# Editing a nanobody against a YbbR-like domain-containing protein

The target was a YbbR-like domain-containing protein from a Vulcanimicrobiota bacterium, possibly a single domain of it.

Target sequence: MQILRKNFALKILSVVLALGGWSYFRFANNPLITARFDQQLSVPITVIHLPVGYVAKYLDKEALVSIAAPKRGAPPLKPDDVKAVLDLGNRTVGVYNVPVELVAPNAVVQSLSPASVTLTVEKVEQRTFPLAVHYNETGNRAIVTSESNFSPTTVQVRGSSGDLSHVAAVLLNVLLPATPSKFDAMVHPIAVDASGAEVSNVQVSPNLIRMRARFVAGVVR

Starting nanobody, numbered sequentially along the chain: QVQLVESGGGLVQAGGSLRLSCAASGNISSIYAMGWYRQTPGSQRELVATIIYTSTNPAGNTNYVDSVKGRFTISGDNAKNTVYLQMSSLKPEDTAVYYCNLKELPGGSPDRDDYWGQGTQVTVSS

Computed backbone of the complex, before any changes:
């Protein structure tokens, strides 16, 4: 009984020290419990100092920013505490590879992706285009228009000179009904190129056109 | 609410000098960009000089429109939320209303980061 008590006390002490030692090394070395993580943020890439009457075109709209782990006691950064900018300064029309500048005054930035953005600066122009109507059929060729009108008959297309050079027409796409009917609706005009594909990055004004039409059974007379 | 107060404008003879200053009053947290713009009647407001403070260049990067390079110097005191424009060798074509612009890191409001002054007249006589 005395020998078992002596060995039992030493065995319990050894187990406690082993568990304490193991727990200390497990938790002290566990990055999820004691570590501070580098913070990753996705922030919009915006342009500053763009001259009035110009537009900047670029594909990379967001930056991934890796920021060093915050100091003990400092709160983590929010996306609003960081700004990724392309500073155009005194740049005018042209194609530029501009470094992404990060505004993070209380942070150590470890990485930034992309580090630079290729952008195109173009003049903003506005051109007047007549509206044309394109009727899409759904297999009923007996329906024709007896009258149609739309107001206004022209629109302003605003965009870069490059994008405007691709605009061949501005269309009102109208689906022909299966039966005779009256049409009175607001239709979105669409700027299209010579192949009929929509030209993006232009604004058509007004963006809603009131069109009235009468669709009747077709007999060419 | 934040107010920008411009000062230092006025009438000066060609070849003279002026120093514009612009200070923000009110609660403004962190300014990351400062600038001066000018406008003549019937024209759009044009950029004159800018300074931007970034993580890679905390002292600030400056830019100038070509017509003022070598004559104008922008500087900022980010701790005081104040921007200056030292104008020298002034020409009659520099006559305009000069506006300061401060850009604030949004802090929680991504839609508001620009502040504009009311403008100060600079007139350069020949």
């Amino acid at each position: 009984m005395q020998i078992l008590r002596k060995n039992f006390a030493l065995k319990i002490l050894s187990v406690v020290l082993a568990l304490g030692g193991w727990s200390y090394f497990r938790f002290a070395n566990n990055p999820l419990i004691t570590a501070r993580f580098d913070q990753q943020l996705s922030v919009p890439i915006t342009v500053i100092h763009l001259p009035v009457g110009y537009v900047a075109k670029y594909l990379d709209k967001e930056a991934l920013v890796s920021i060093a782990a915050p100091k003990r006691g400092a709160p983590p950064l929010k996306p609003d505490d960081v700004k990724a900018v392309l500073d155009l300064g005194n740049r005018t029309v042209g194609v530029y590879n501009v470094p992404v500048e990060l505004v993070a005054p209380n942070a150590v930035v470890q990485s930034l992706s992309p580090a630079s953005v290729t952008l195109t600066v173009e003049k903003v122009e506005q051109r007047t285009f007549p509206l044309a109507v394109h009727y899409n059929e759904t297999g009923n060729r007996a329906i024709v228009t007896s009258e149609s009108n739309f107001s206004p008959t022209t629109v302003q297309v605003r965009g870069s000179s490059g994008d405007l050079s691709h605009v061949a027409a501005v269309l009102l796409n109208v689906l022909l009904p299966a039966t005779p009917s009256k049409f009175d609706a607001m239709v979105h005009p669409i700027a299209v190129d010579a192949s009929g594909a929509e030209v993006s990055n232009v604004q058509v004004s007004p963006n809603l056109i009131r069109m009235r039409a009468r669709f009747v059974a077709g007999v060419v007379r | 609410q934040v107010q920008l107060v411009e000062s230092g404008g006025g009438l000066v003879q060609a070849g003279g000098s002026l120093r514009l200053s612009c200070a923000a009053s009110g609660n403004i947290s962190s300014i990351y960009a400062m600038g001066w713009y000018r406008q003549t009647p019937g024209s759009q407001r044009e950029l004159v000089a800018t300074i931007i403070y970034t993580s890679t260049n905390p002292a600030g990067n400056t830019n100038y429109v070509d017509s003022v390079k070598g004559r104008f110097t922008i500087s900022g005191d980010n701790a005081k939320n104040t921007v200056y424009l030292q104008m020298s060798s002034l020409k009659p074509e520099d006559t305009a209303v000069y506006y300061c612009n401060l850009k604030e890191l949004p802090g929680g409001s991504p839609d508001r980061d620009d502040y504009w002054g009311q403008g100060t007249q600079v007139t350069v006589s020949s």

All structures and binding effects described here were inferred by computation, and none was observed experimentally.

## CDR contacts with the target's Asp80, Ile48 and His49

Round 1 introduced p.Gly107Lys in CDR3, and the modelled interface deteriorated sharply. The binder's Gly107 had only grazed the target's Asp80. Lysine might seem a natural partner for that acid, but no reliable pose emerged. The loop may have needed glycine's small size or backbone freedom.

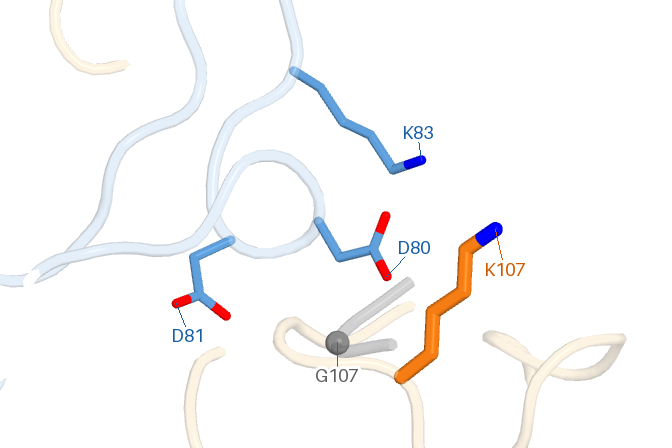
The p.Gly107Lys edit near the target's Asp80, Asp81 and Lys83, with the old side chain gray, the new one orange and target residues blue. These views use one predicted model apiece and draw its polar contacts as dashes; the text goes by what most predictions agree on, which may be fewer bonds.

In round 2, p.Ile52Phe in CDR2 was expected to make a much weaker binder. Isoleucine had rested against the target's strand residues Ile48 and Asp87, whereas the variant could not be placed with confidence. A rigid aromatic ring was perhaps too bulky for that space.

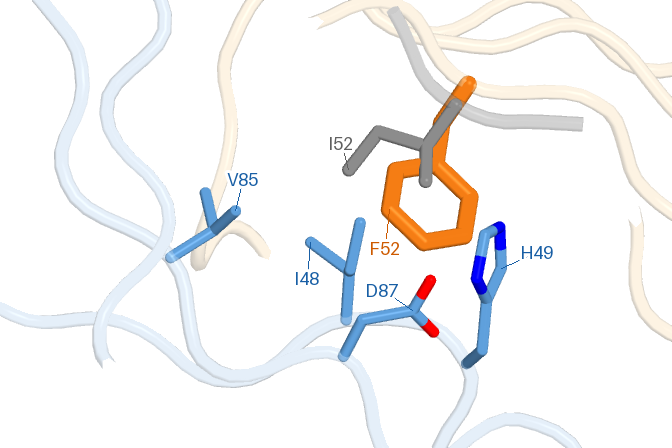
The p.Ile52Phe variant laid onto the earlier pose, with the target's Ile48, His49, Val85 and Asp87.

With p.Ala33Ser in CDR1, round 3 improved the modelled interface. Alanine had scarcely reached the target's His49, while serine formed a hydrogen bond with it. The likely benefit was a hydroxyl that supplied a polar partner with little added bulk. This variant became the parent sequence.

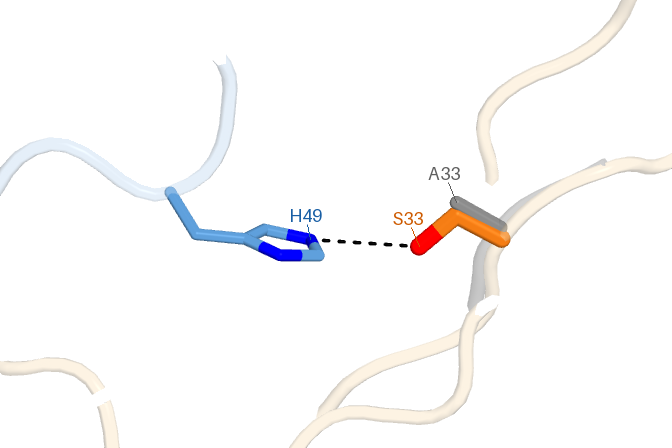
The p.Ala33Ser edit beside the target's His49.

## The target's Leu102 to Pro105 stretch

Round 4 made p.Ser30Tyr in CDR1, giving what was expected to be a stronger binder. Serine had merely brushed the target's Pro105, but tyrosine lay against both Val103 and Pro105. Aromatic rings pack well on proline and aliphatic side chains, so burial of this nonpolar patch probably explained the gain. The edit was kept.

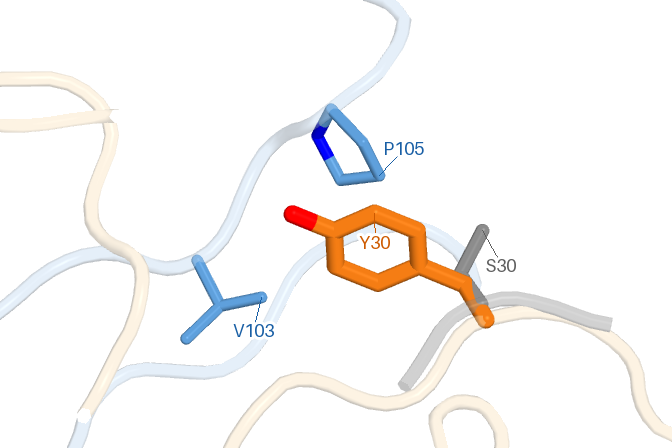
The p.Ser30Tyr edit with the target's Val103 and Pro105.

The edit in round 5 was p.Ser55Glu in CDR2, and the modelled interface deteriorated severely. The binder's Ser55 had hydrogen-bonded to the backbone of the target's Leu102 through both its own backbone and its hydroxyl. Glutamate left no dependable pose, plausibly because a long, charged side chain could not fit where the backbones met.

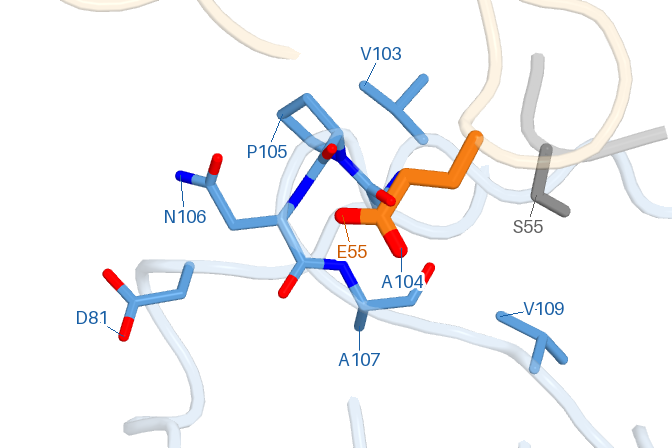
The p.Ser55Glu variant laid onto the earlier pose, with the target's Asp81, Val103 to Ala107, and Val109.

Round 6 tested p.Tyr30Gln, which was predicted to bind more weakly than the parent sequence. Glutamine still touched the target's Pro105 but lost Val103. A new hydrogen bond from the binder's Ser55 to the target's Ala104 backbone did not make up the difference, suggesting that the ring's broad surface mattered. Tyr30 stayed.

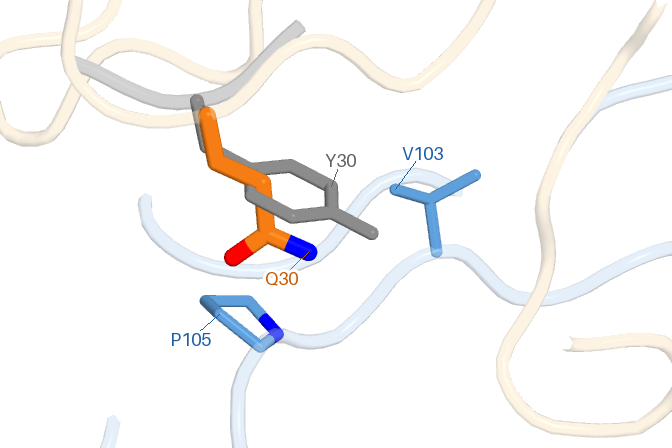
The p.Tyr30Gln edit with the target's Val103 and Pro105.

For p.Ser55Asn, in round 7, the prediction was a far weaker binder. Serine's bonds to the target's Leu102 gave way to a complex with no trustworthy arrangement. Since asparagine is neutral, charge alone could not account for both results at this position. Serine's compactness and hydroxyl geometry offered a better explanation.

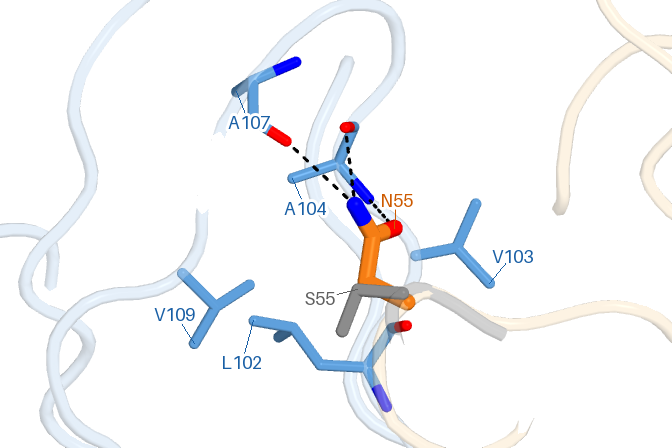
The p.Ser55Asn edit with the target's Leu102, Val103, Ala104, Ala107 and Val109.

## CDR2 and the target's strands

In round 8, p.Ile52Leu improved the modelled interface. In the parent sequence of that time, Ile52 only skimmed the target's Ile48, Val85 and Asp87. Leucine settled against all of them and against Glu101, and the binder's Ser55 gained a hydrogen bond to the target's Ala104 backbone. Leucine branches farther from the backbone than isoleucine and is more pliable than phenylalanine, so it probably matched the space better than either. It was carried forward.

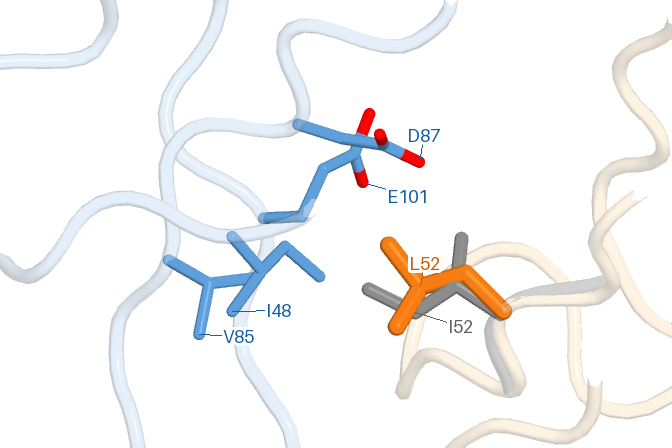
The p.Ile52Leu edit among the target's Ile48, Val85, Asp87 and Glu101.

Round 9 brought p.Thr54Pro and a steep deterioration of the modelled interface. Threonine had leaned on the target's Glu101, but proline held no stable contact and the binder shifted. Its Leu52 left the target's Ile48, and its Tyr64 lost a backbone hydrogen bond to the target's Asn90. Proline restricts the backbone and lacks an amide hydrogen, so it may have distorted CDR2.

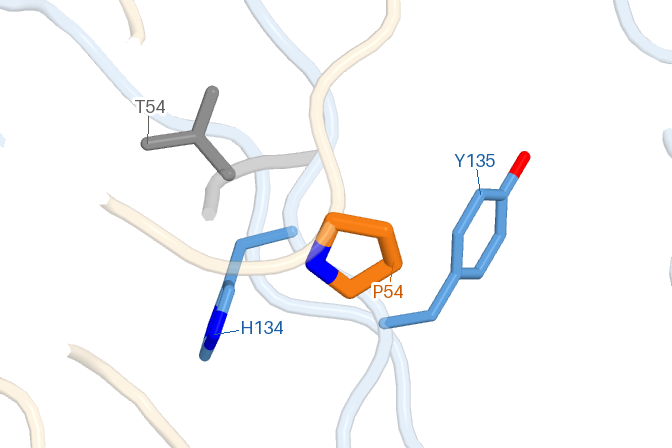
The p.Thr54Pro edit, with the old binder laid onto the new pose and the target's His134 and Tyr135 drawn.

A weaker binder was expected from p.Thr50Leu in round 10. Both residues contacted the target's His49, so the visible cost lay elsewhere: the binder's Leu47 lost His49, and its Leu52 lost the target's Val85. The larger side chain may have pushed its neighbours away from their partners. Thr50 was retained.

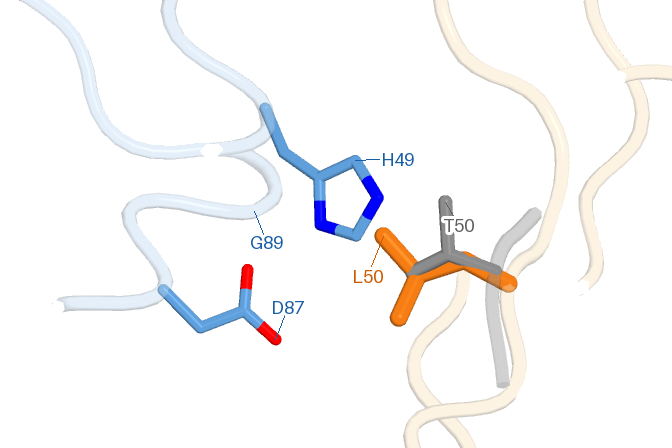
The p.Thr50Leu edit with the target's His49, Asp87 and Gly89.

## CDR1 and CDR3 around the target's Lys83 and Ile48

Round 11 applied p.Tyr32Gly in CDR1, and the modelled interface deteriorated greatly. Tyrosine had covered the target's Lys83 and Val103, while glycine kept no lasting contact. The pose moved, separating the binder's Leu52 from the target's Val85 and breaking hydrogen bonds from Ser55 to the target's Leu102 and from Tyr64 to its Asn90. Such distant losses suggested that the ring helped orient the whole nanobody.

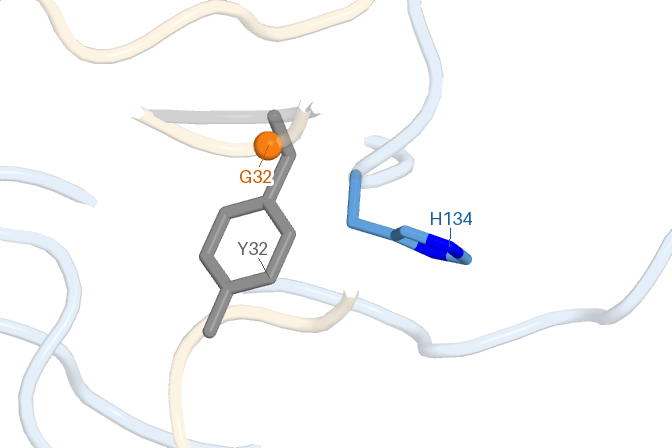
The p.Tyr32Gly edit, with the old binder laid onto the new pose and the target's His134 drawn.

In round 12, the CDR3 edit p.Leu105Lys was expected to produce a much weaker binder. Leucine had nestled against the target's Asp81, Lys83 and Pro105, and lysine yielded no credible pose. Despite the nearby acid, the site probably suited a nonpolar group, as a positive charge would be partly buried close to Lys83.

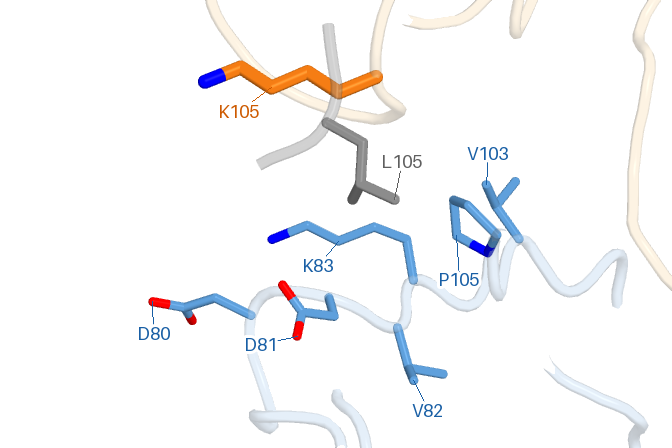
The p.Leu105Lys edit with the target's Asp80 to Lys83, Val103 and Pro105.

Round 13, p.Lys103Phe in CDR3, left the modelled interface about as good as before. Lysine had touched the target's Ile48, and phenylalanine kept that contact while also reaching His49. Either a hydrocarbon chain or a ring could apparently serve here, and the added contact brought no clear gain. The parent sequence kept Lys103.

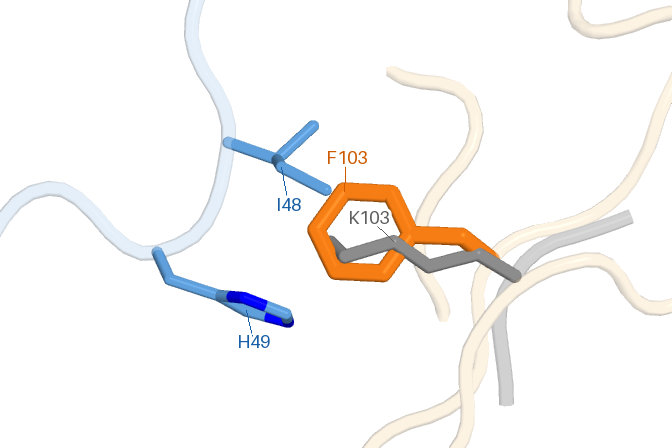
The p.Lys103Phe edit with the target's Ile48 and His49.

Predicted binding was essentially unchanged by p.Arg112Val in round 14. Neither residue at this CDR3 position held a consistent contact with the target, which probably explained why a large change in size and charge mattered so little. The edit was not adopted.

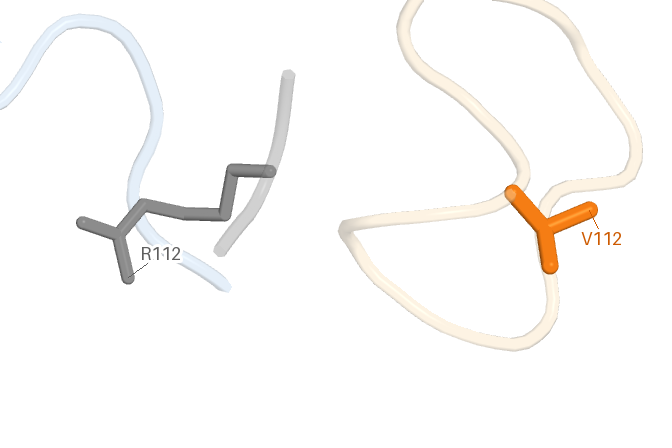
The p.Arg112Val edit, with the old binder laid onto the new pose and no target residue near enough to draw.

Round 15 tried p.Leu105Val, and the modelled interface held roughly level. Valine preserved leucine's contacts with the target's Asp81, Lys83 and Pro105 and added Val82. Set beside the lysine result, this suggested that nonpolar character mattered more than exact length. Leu105 remained.

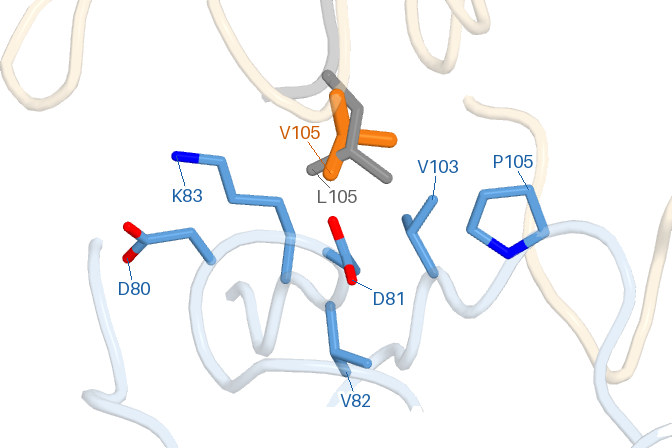
The p.Leu105Val edit with the target's Asp80 to Lys83, Val103 and Pro105.

With p.Tyr32Asn in round 16, the nanobody was expected to be a far weaker binder. Tyrosine's packing on the target's Lys83 and Val103 was replaced by an uncertain pose. Like glycine, asparagine lacks a broad surface to lay over valine and the hydrocarbon part of lysine, the likely reason for both outcomes.

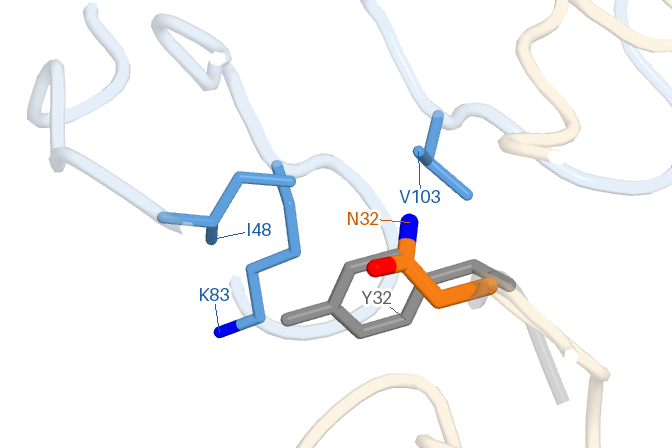
The p.Tyr32Asn edit with the target's Ile48, Lys83 and Val103.

In round 17, p.Pro106Val in CDR3 made little difference to the modelled interface. Proline and valine each made only glancing contact with the target's Asp80. The binder's framework residue Val65 gained a contact with the target's Asn90, without evident benefit, and the parent sequence stood.

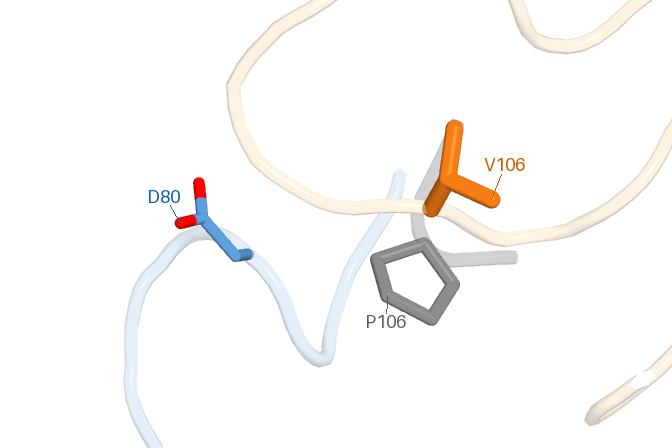
The p.Pro106Val edit near the target's Asp80.

## The interface as a whole

The best design was the one reached in round 8, carrying p.Ser30Tyr + p.Ala33Ser + p.Ile52Leu. It was expected to be a much stronger binder than the starting nanobody, although confidence in its modelled interface was only moderate.

Its sequence was: QVQLVESGGGLVQAGGSLRLSCAASGNISYIYSMGWYRQTPGSQRELVATILYTSTNPAGNTNYVDSVKGRFTISGDNAKNTVYLQMSSLKPEDTAVYYCNLKELPGGSPDRDDYWGQGTQVTVSS

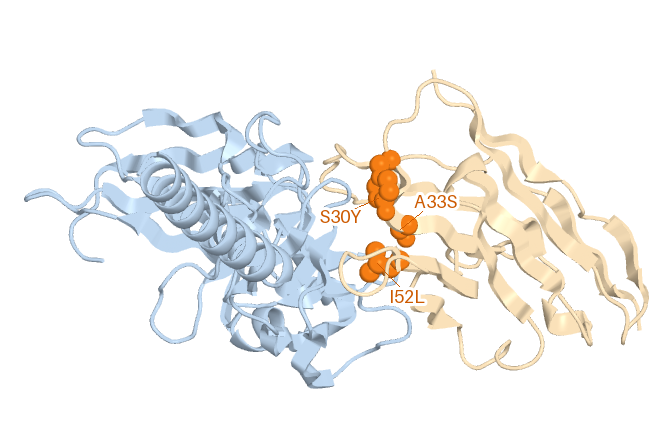
The whole final complex, with the target pale blue, the binder pale orange and side chains that differ from the start as orange spheres.

In CDR1, the predictions favored aromatic cover, with Tyr30 over the target's Val103 and Pro105 and Tyr32 over its Lys83 and Val103. They also favored a small hydroxyl-bearing side chain at binder position 33 to pair with the target's His49.

In CDR2, they favored close fit: a compact Thr50 beside the target's His49, Leu52 across its Ile48, Val85, Asp87 and Glu101, Thr54 against Glu101, and Ser55 bonded to the Leu102 and Ala104 backbone. The framework's Gln44, Leu47 and Tyr64 met the target's Val52, His49 and Asn90, respectively, but were never varied.

In CDR3, they favored an aliphatic residue, leucine or valine, at position 105 against the target's Asp81, Lys83 and Pro105. Binder positions 103, 106 and 112 tolerated the substitutions tried. The changes to avoid, according to the predictions, were removing the ring at binder position 30 or 32, adding bulk at 50, 52 or 55, placing proline at 54, and introducing lysine at 105 or 107, even with acidic target residues close by.